Mutating a minibinder against a Mesorhizobium DUF427 protein

The target is a DUF427 domain-containing protein from Mesorhizobium: MQASGAISTHHAGQLAIEPFAGTVTVRFSDAIVAATERAKVLQEEGHEPVFYIPFEDIYFDLFEKTNTTSRSPLKGTASYWRVHAVGSSADDVMWAYETPETAARPIARHGAFDPEKARIDAEPAEDRRHTPHVPE

The starting binder is: MSSEEFYRMMVEESREAVAEVRRLIREGDKEGIRRFRKEIDRLGFERIKAYRRYKEGDLPEEEYRRIKAEFAEAQDLFEAGKELLEAQ

Folding the sequences together gives this model.
Amino acid sequence: MQASGAISTHHAGQLAIEPFAGTVTVRFSDAIVAATERAKVLQEEGHEPVFYIPFEDIYFDLFEKTNTTSRSPLKGTASYWRVHAVGSSADDVMWAYETPETAARPIARHGAFDPEKARIDAEPAEDRRHTPHVPE
Amino acid sequence: MSSEEFYRMMVEESREAVAEVRRLIREGDKEGIRRFRKEIDRLGFERIKAYRRYKEGDLPEEEYRRIKAEFAEAQDLFEAGKELLEAQ
């Protein structure tokens, strides 16, 4: 499955969710608030790709769930969290689809972060760049 | 790695970080403390793994709290030392 390419037969209403090979680190006010080697990338037509981080790799001690929700026909209802760290706070920094629709089931128990409010650094697995695209 | 082995590693490595940051500050090593960001970041990533073990029931709360405290000391000292040396 190609993350940046067209899904060959369907343009509207399609999701592609793939594992990301590498490390994803999320910082708020210079504090690491999530870090994982098991992120997924969600590609949705008309939207920028979004990293989704397993809940077990998110430092939930710093987060508080709020009453904010949003609805996506393809993904379900998102819940939102605010973060508190290093004397700062921000609303709606993280969201998750706690009961995702079928197409978004692979991101169940994963959280995503607003890149305008948190710094997201993705470091692809380095050793693979040394050889031609050999399957692992 | 066992939970006990992970706990001891985290405490030991956080204390080693404290000792190294103190040395860098004492020696006025601006570039050394700047480069030490990588080690603090690595320990911060390991602290996330400690949190995961704790939430999964694999690490007792008191050991998790100790890991948090030891890392916090290293991180706080690092940030203070970096600021001090960059201000000259």

Structures and outcomes alike are computed rather than measured, with each effect drawn from a comparison of predicted interfaces.

Q: Binder Gln75, in helix 3, has no steady contact with the target. What does Q75H do?

A: It is predicted to destabilize the complex relative to the start. The candidate has no reliable placement on the target, and the contacts do not explain why.

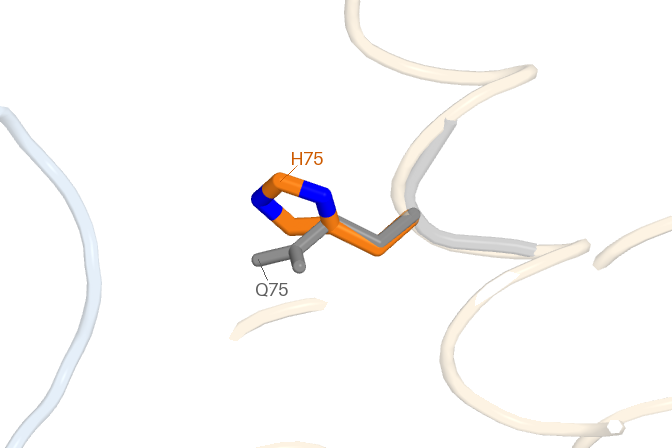
Q75H overlaid on the earlier pose, old side chain gray and new orange, with no target residue (otherwise blue) close enough to draw. In every panel, a dashed line is a polar contact in that particular model; only those that persist from model to model count as bonds in the text.

Q: Binder Asp41, in helix 2, forms a salt bridge with target Arg27. How does D41V fare?

A: The mutation is predicted to be harmful, and the pose becomes uncertain. Valine has no charge, so losing the salt bridge is a likely cause.

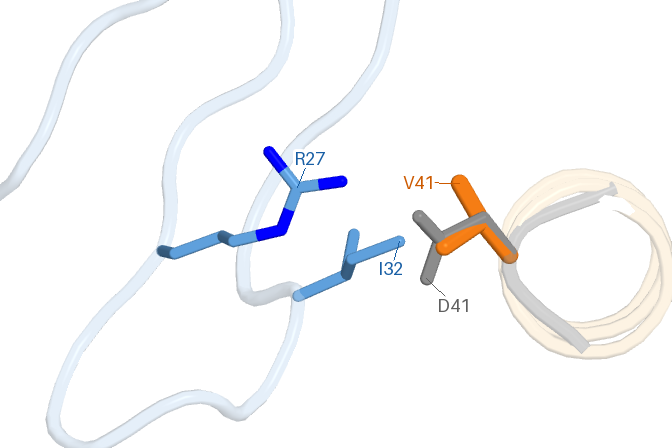
D41V overlaid on the earlier pose, with target Arg27 and Ile32.

Q: Y51R replaces a binder tyrosine in helix 2 that rests against target Ile58 and Tyr59. What follows?

A: This is predicted to destabilize the complex. No dependable pose emerges, perhaps because flexible, charged arginine replaces an aromatic ring poorly.

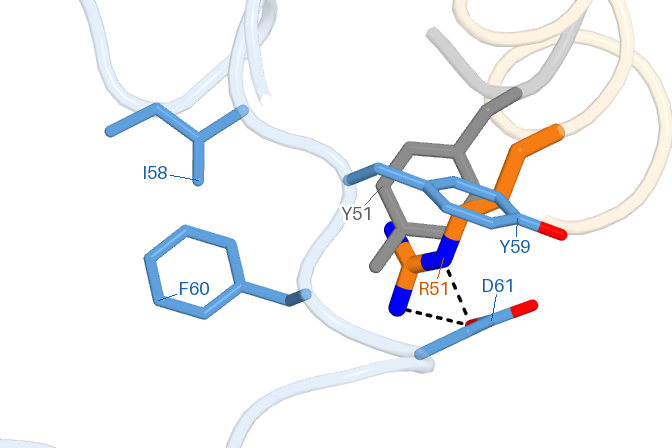
Y51R beside target Ile58, Tyr59, Phe60 and Asp61.

Q: Binder Phe45 touches target Ala35 and Glu37, binder Tyr51 touches target Ile58 and Tyr59, and binder Tyr64 hydrogen-bonds to target Asp61. What about F45A, Y51A and Y64S together?

A: The combination is predicted to be harmful, with placement left unclear. Smaller side chains probably give up packing, though no single mutation can be blamed.

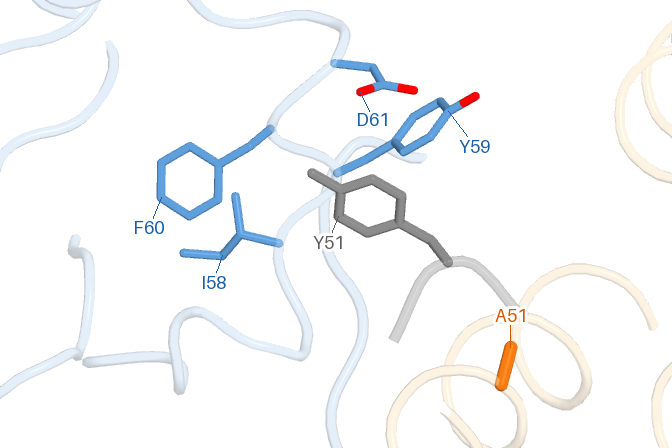
Y51A overlaid on the earlier pose, with target Ile58 through Asp61.

Q: Another candidate combines F45R, I48Y and K68L. Binder Phe45 meets target Ala35 and Glu37; binder Ile48 meets target Ala35, Asp57 and Tyr59; binder Lys68 pairs with target Asp61. What happens?

A: Together they are predicted to destabilize the complex. The pose is unreliable, so crowding at position 48 and a lost salt bridge at 68 are only possibilities.

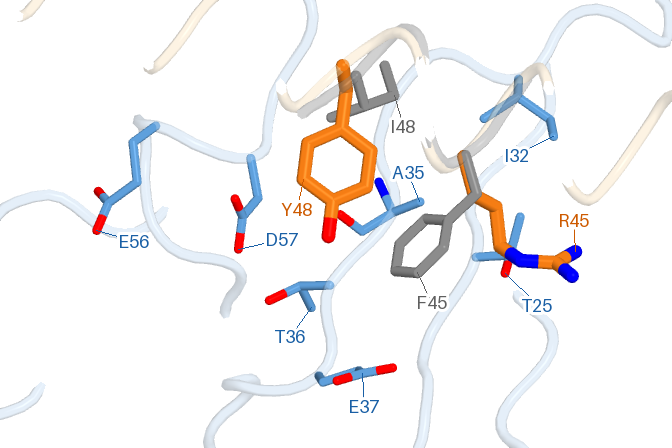
I48Y and F45R overlaid on the earlier pose, near target Ile32, Ala35, Glu37 and Asp57.

Q: What does F45M do alone, replacing the helix 2 ring that lies against target Ala35 and Glu37?

A: It is predicted to stabilize the complex greatly, and this becomes the best design so far. Binder Met45 nestles against target Ile32 and Ala35. Elsewhere, binder Tyr64 gains packing with target Asp61, while binder Tyr51 loses it with target Ile58. Flexible methionine may fit this nonpolar patch better than a rigid ring.

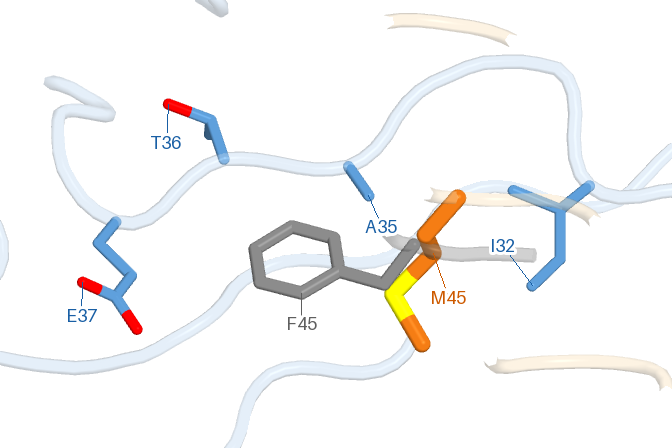
F45M with target Ile32, Ala35, Thr36 and Glu37.

Q: With Met45 carried forward, binder Arg47 in helix 2 hydrogen-bonds to the target's Ile32 backbone and leans on its Tyr59. How does R47W compare?

A: It is predicted to be very harmful. Tryptophan still touches target Tyr59 but loses the backbone bond, probably an important anchor. Binder Tyr51 gains a hydrogen bond to target Asp61, yet binder Asp41 and Met45 lose their packing with target Ile32, and binder Tyr64 loses a hydrogen bond to target Tyr59.

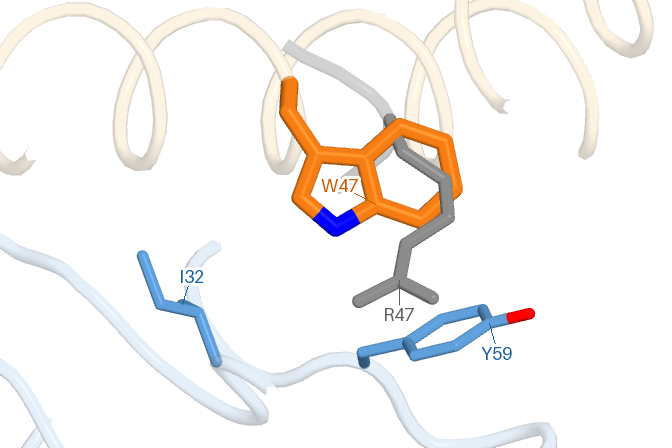
R47W with target Ile32 and Tyr59.

Q: Binder Ile48, in helix 2, now sits against target Ala34, Asp57 and Tyr59. What is the effect of I48W?

A: The mutation is predicted to destabilize the complex sharply. The binder finds no convincing position, plausibly because tryptophan is too bulky here.

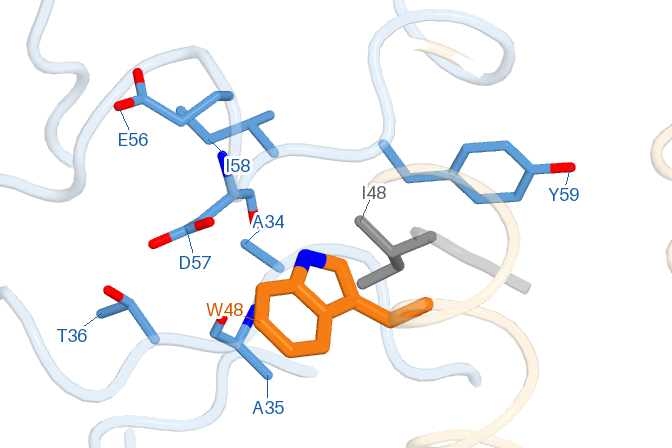
I48W among target Ala34, Ala35, Asp57 and Tyr59.

Q: Binder Arg37, in helix 2, only grazes target Asp30. What comes of R37V?

A: Valine is predicted to be very harmful, and the pose is in doubt. So faint a contact hardly explains this, although arginine may attract the aspartate from a distance.

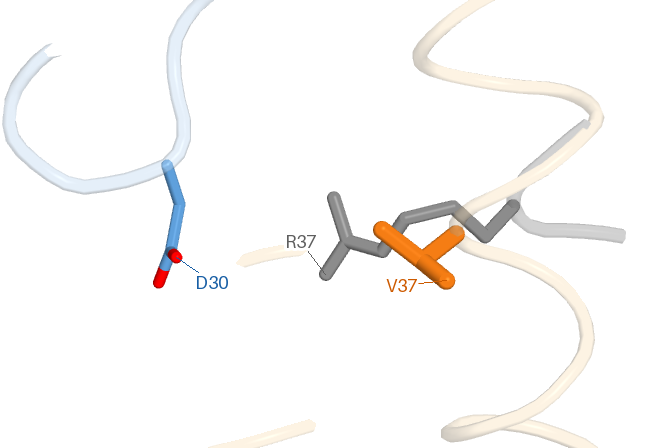
R37V near target Asp30.

Q: R47K swaps one positive side chain for another where binder Arg47 bonds to the target's Ile32 backbone and touches its Tyr59. How does lysine fare?

A: The swap is predicted to destabilize the complex greatly, and the binder cannot be placed with confidence. Charge alone seems insufficient: arginine's flat guanidinium group may be needed both to reach the backbone and to lie against the tyrosine.

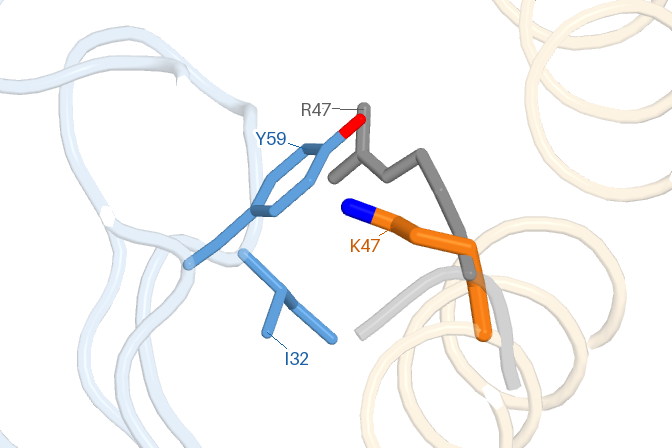
R47K with target Ile32 and Tyr59.

Q: Binder Gly81, in helix 3, makes no lasting target contact. What does G81A do?

A: It is predicted to be harmful. Alanine makes no lasting contact either, so the interface offers no explanation.

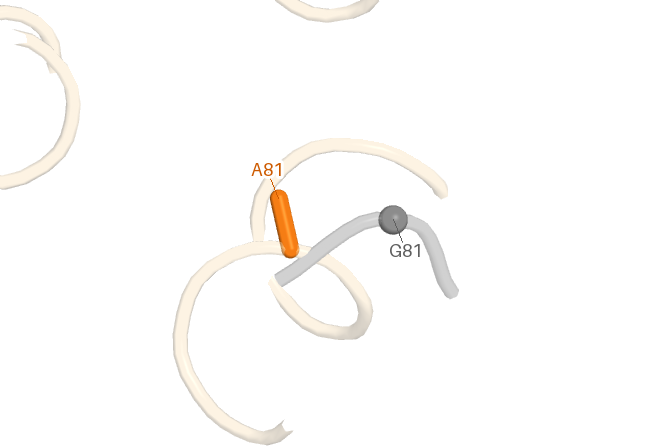
G81A, with no target residue near enough to draw.

Q: Binder Glu46, in helix 2, lacks a steady target partner. In helix 3, binder Gln75 brushes target Asp30 and Ala31, and binder Glu79 lies near the like-charged target Asp30. What do E46Y, Q75H and E79L do together?

A: They are predicted to stabilize the complex, and all three join the best design so far. Binder His75 hydrogen-bonds to the target's Asp30 backbone and touches its Ala31. Binder Leu79 rests on target Asp30, which gains a salt bridge to binder Arg37, while binder Tyr46 has no steady partner. Relief of charge repulsion may contribute, but no mutation is isolated. Q75H alone is predicted to harm the starting design, so its effect may depend on context.

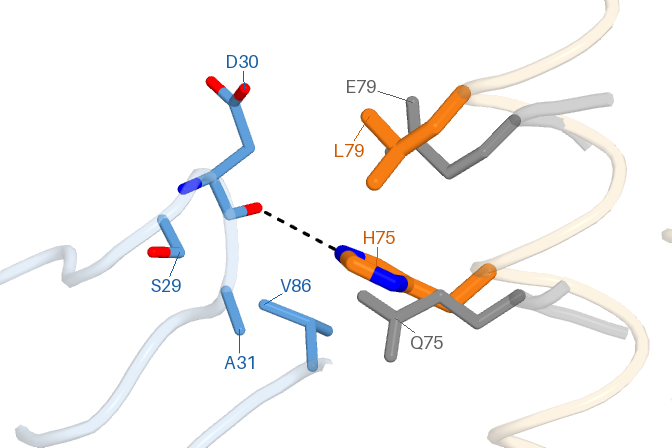
Q75H and E79L with target Ser29, Asp30, Ala31 and Val86.

Q: Binder Arg52, in helix 2, now lies against target Glu56. What does R52H bring?

A: Histidine is predicted to be helpful and is carried forward. It keeps that contact and hydrogen-bonds to the backbone of target Phe55, Glu56 and Ile58, while binder Ile48 gains packing with target Ile58. The compact polar ring probably suits this loop's backbone better than a long arginine.

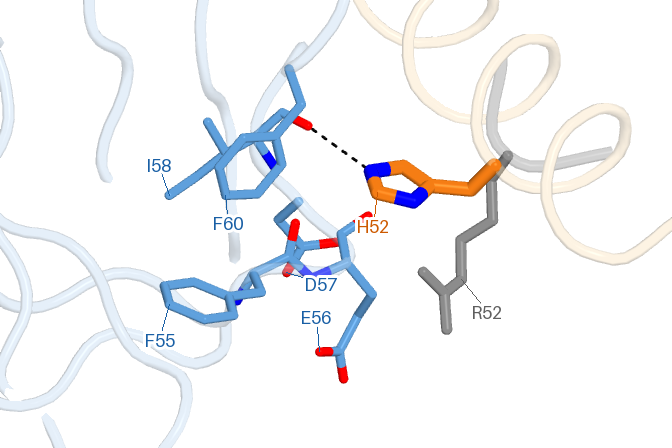
R52H with target Phe55, Glu56, Asp57 and Ile58.

Q: Binder Arg47 contacts the target's Ile32 backbone and Tyr59, binder Gly57 sits in a loop without steady target contact, and binder Tyr64 hydrogen-bonds to target Tyr59 and Asp61. How do R47L, G57A and Y64L fare?

A: This candidate is predicted to destabilize the complex severely and has no trustworthy pose. Leucine side chains cannot form those hydrogen bonds, and alanine might strain the loop, but the effects cannot be separated.

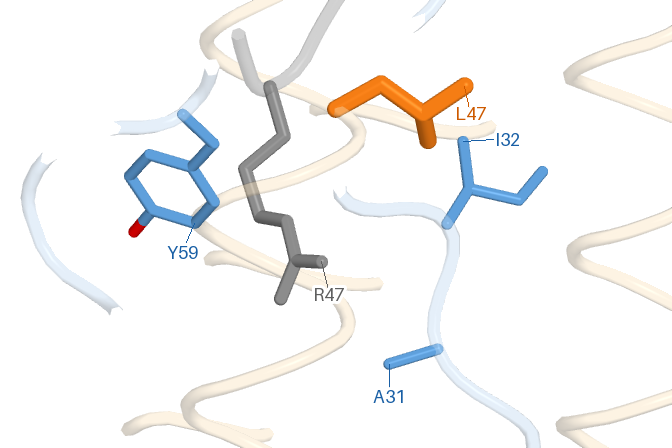
R47L near target Ala31, Ile32 and Tyr59.

Q: Binder Tyr51 now lies across target Tyr59, Phe60 and Asp61. What about Y51W?

A: The larger ring is predicted to be harmful. It touches the same residues, so the contacts leave the loss unexplained.

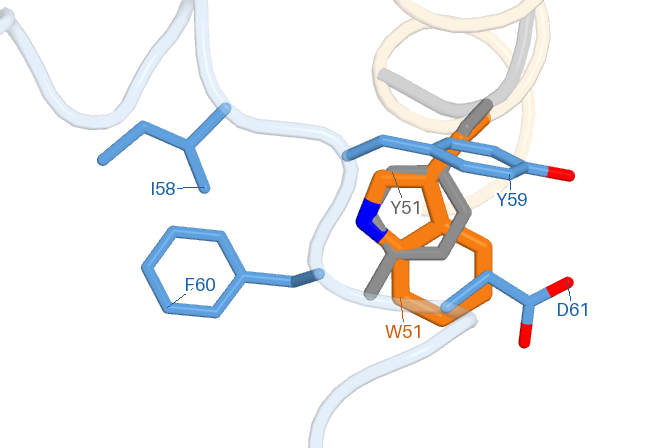
Y51W beside target Ile58, Tyr59, Phe60 and Asp61.

Q: Binder Asp41 pairs with target Arg27 and touches target Ile32. Binder His52 bonds to the backbone of target Phe55, Glu56 and Ile58, and binder His75 to that of target Asp30. What follows from D41E, H52I and H75N?

A: The set is predicted to be very harmful, leaving the placement unresolved. Isoleucine cannot reproduce histidine's hydrogen bonds, and the other two mutations alter the reach of polar groups; any of these could contribute.

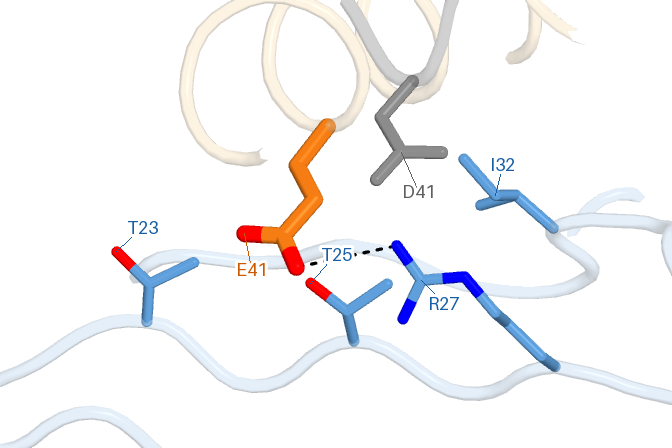
D41E with target Thr23, Thr25, Arg27 and Ile32.

Q: D41N, Y64R and L79E change the binder's partners for, respectively, target Arg27 and Ile32, target Tyr59 and Asp61, and target Asp30. What is the result?

A: They are predicted to destabilize the complex greatly, and no clear pose remains. Possible causes include the lost charge at 41, the lost ring at 64 and renewed repulsion at 79.

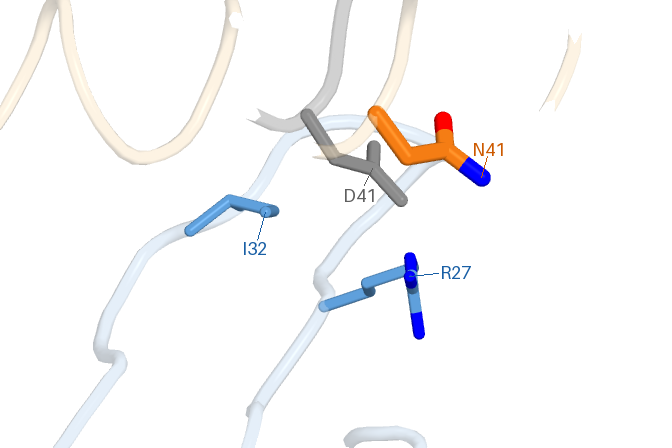
D41N overlaid on the earlier pose, with target Arg27 and Ile32.

The best design overall carries F45M, E46Y, R52H, Q75H and E79L, and is predicted to form a far more stable complex than the start: MSSEEFYRMMVEESREAVAEVRRLIREGDKEGIRRFRKEIDRLGMYRIKAYHRYKEGDLPEEEYRRIKAEFAEAHDLFLAGKELLEAQ

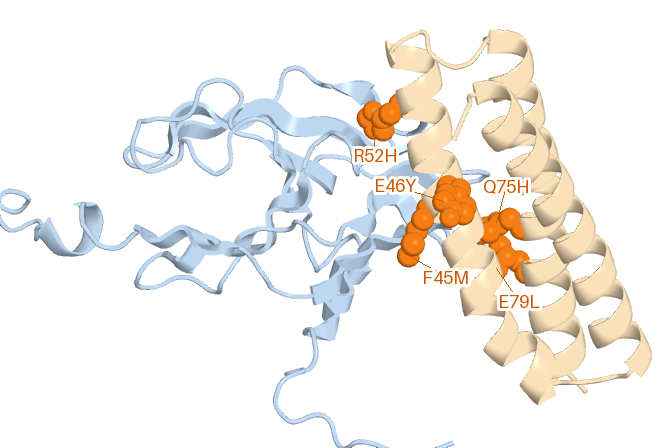
The final complex, target pale blue and binder pale orange, with side chains that differ from the start as orange spheres.

Against this target, the predictions favor a binder whose helix 2 supplies closely fitted packing: flexible Met45 against target Ile32 and Ala35, with binder Ile48 and Tyr51 around target Tyr59. They also favor hydrogen bonds to the target's backbone from binder Arg47 and His52, and possibly His75.

Around these, the favored design pairs binder Asp41 with target Arg27, and binder Arg37, Lys49 and Lys68 with target Asp30, Asp57 and Asp61, respectively. Binder Tyr64 adds hydrogen bonds, and uncharged binder Leu79 sits beside target Asp30. The predictions argue against tryptophan at binder positions 47, 48 or 51, lysine at 47, arginine at 51, valine at 37 or 41, and alanine at 81.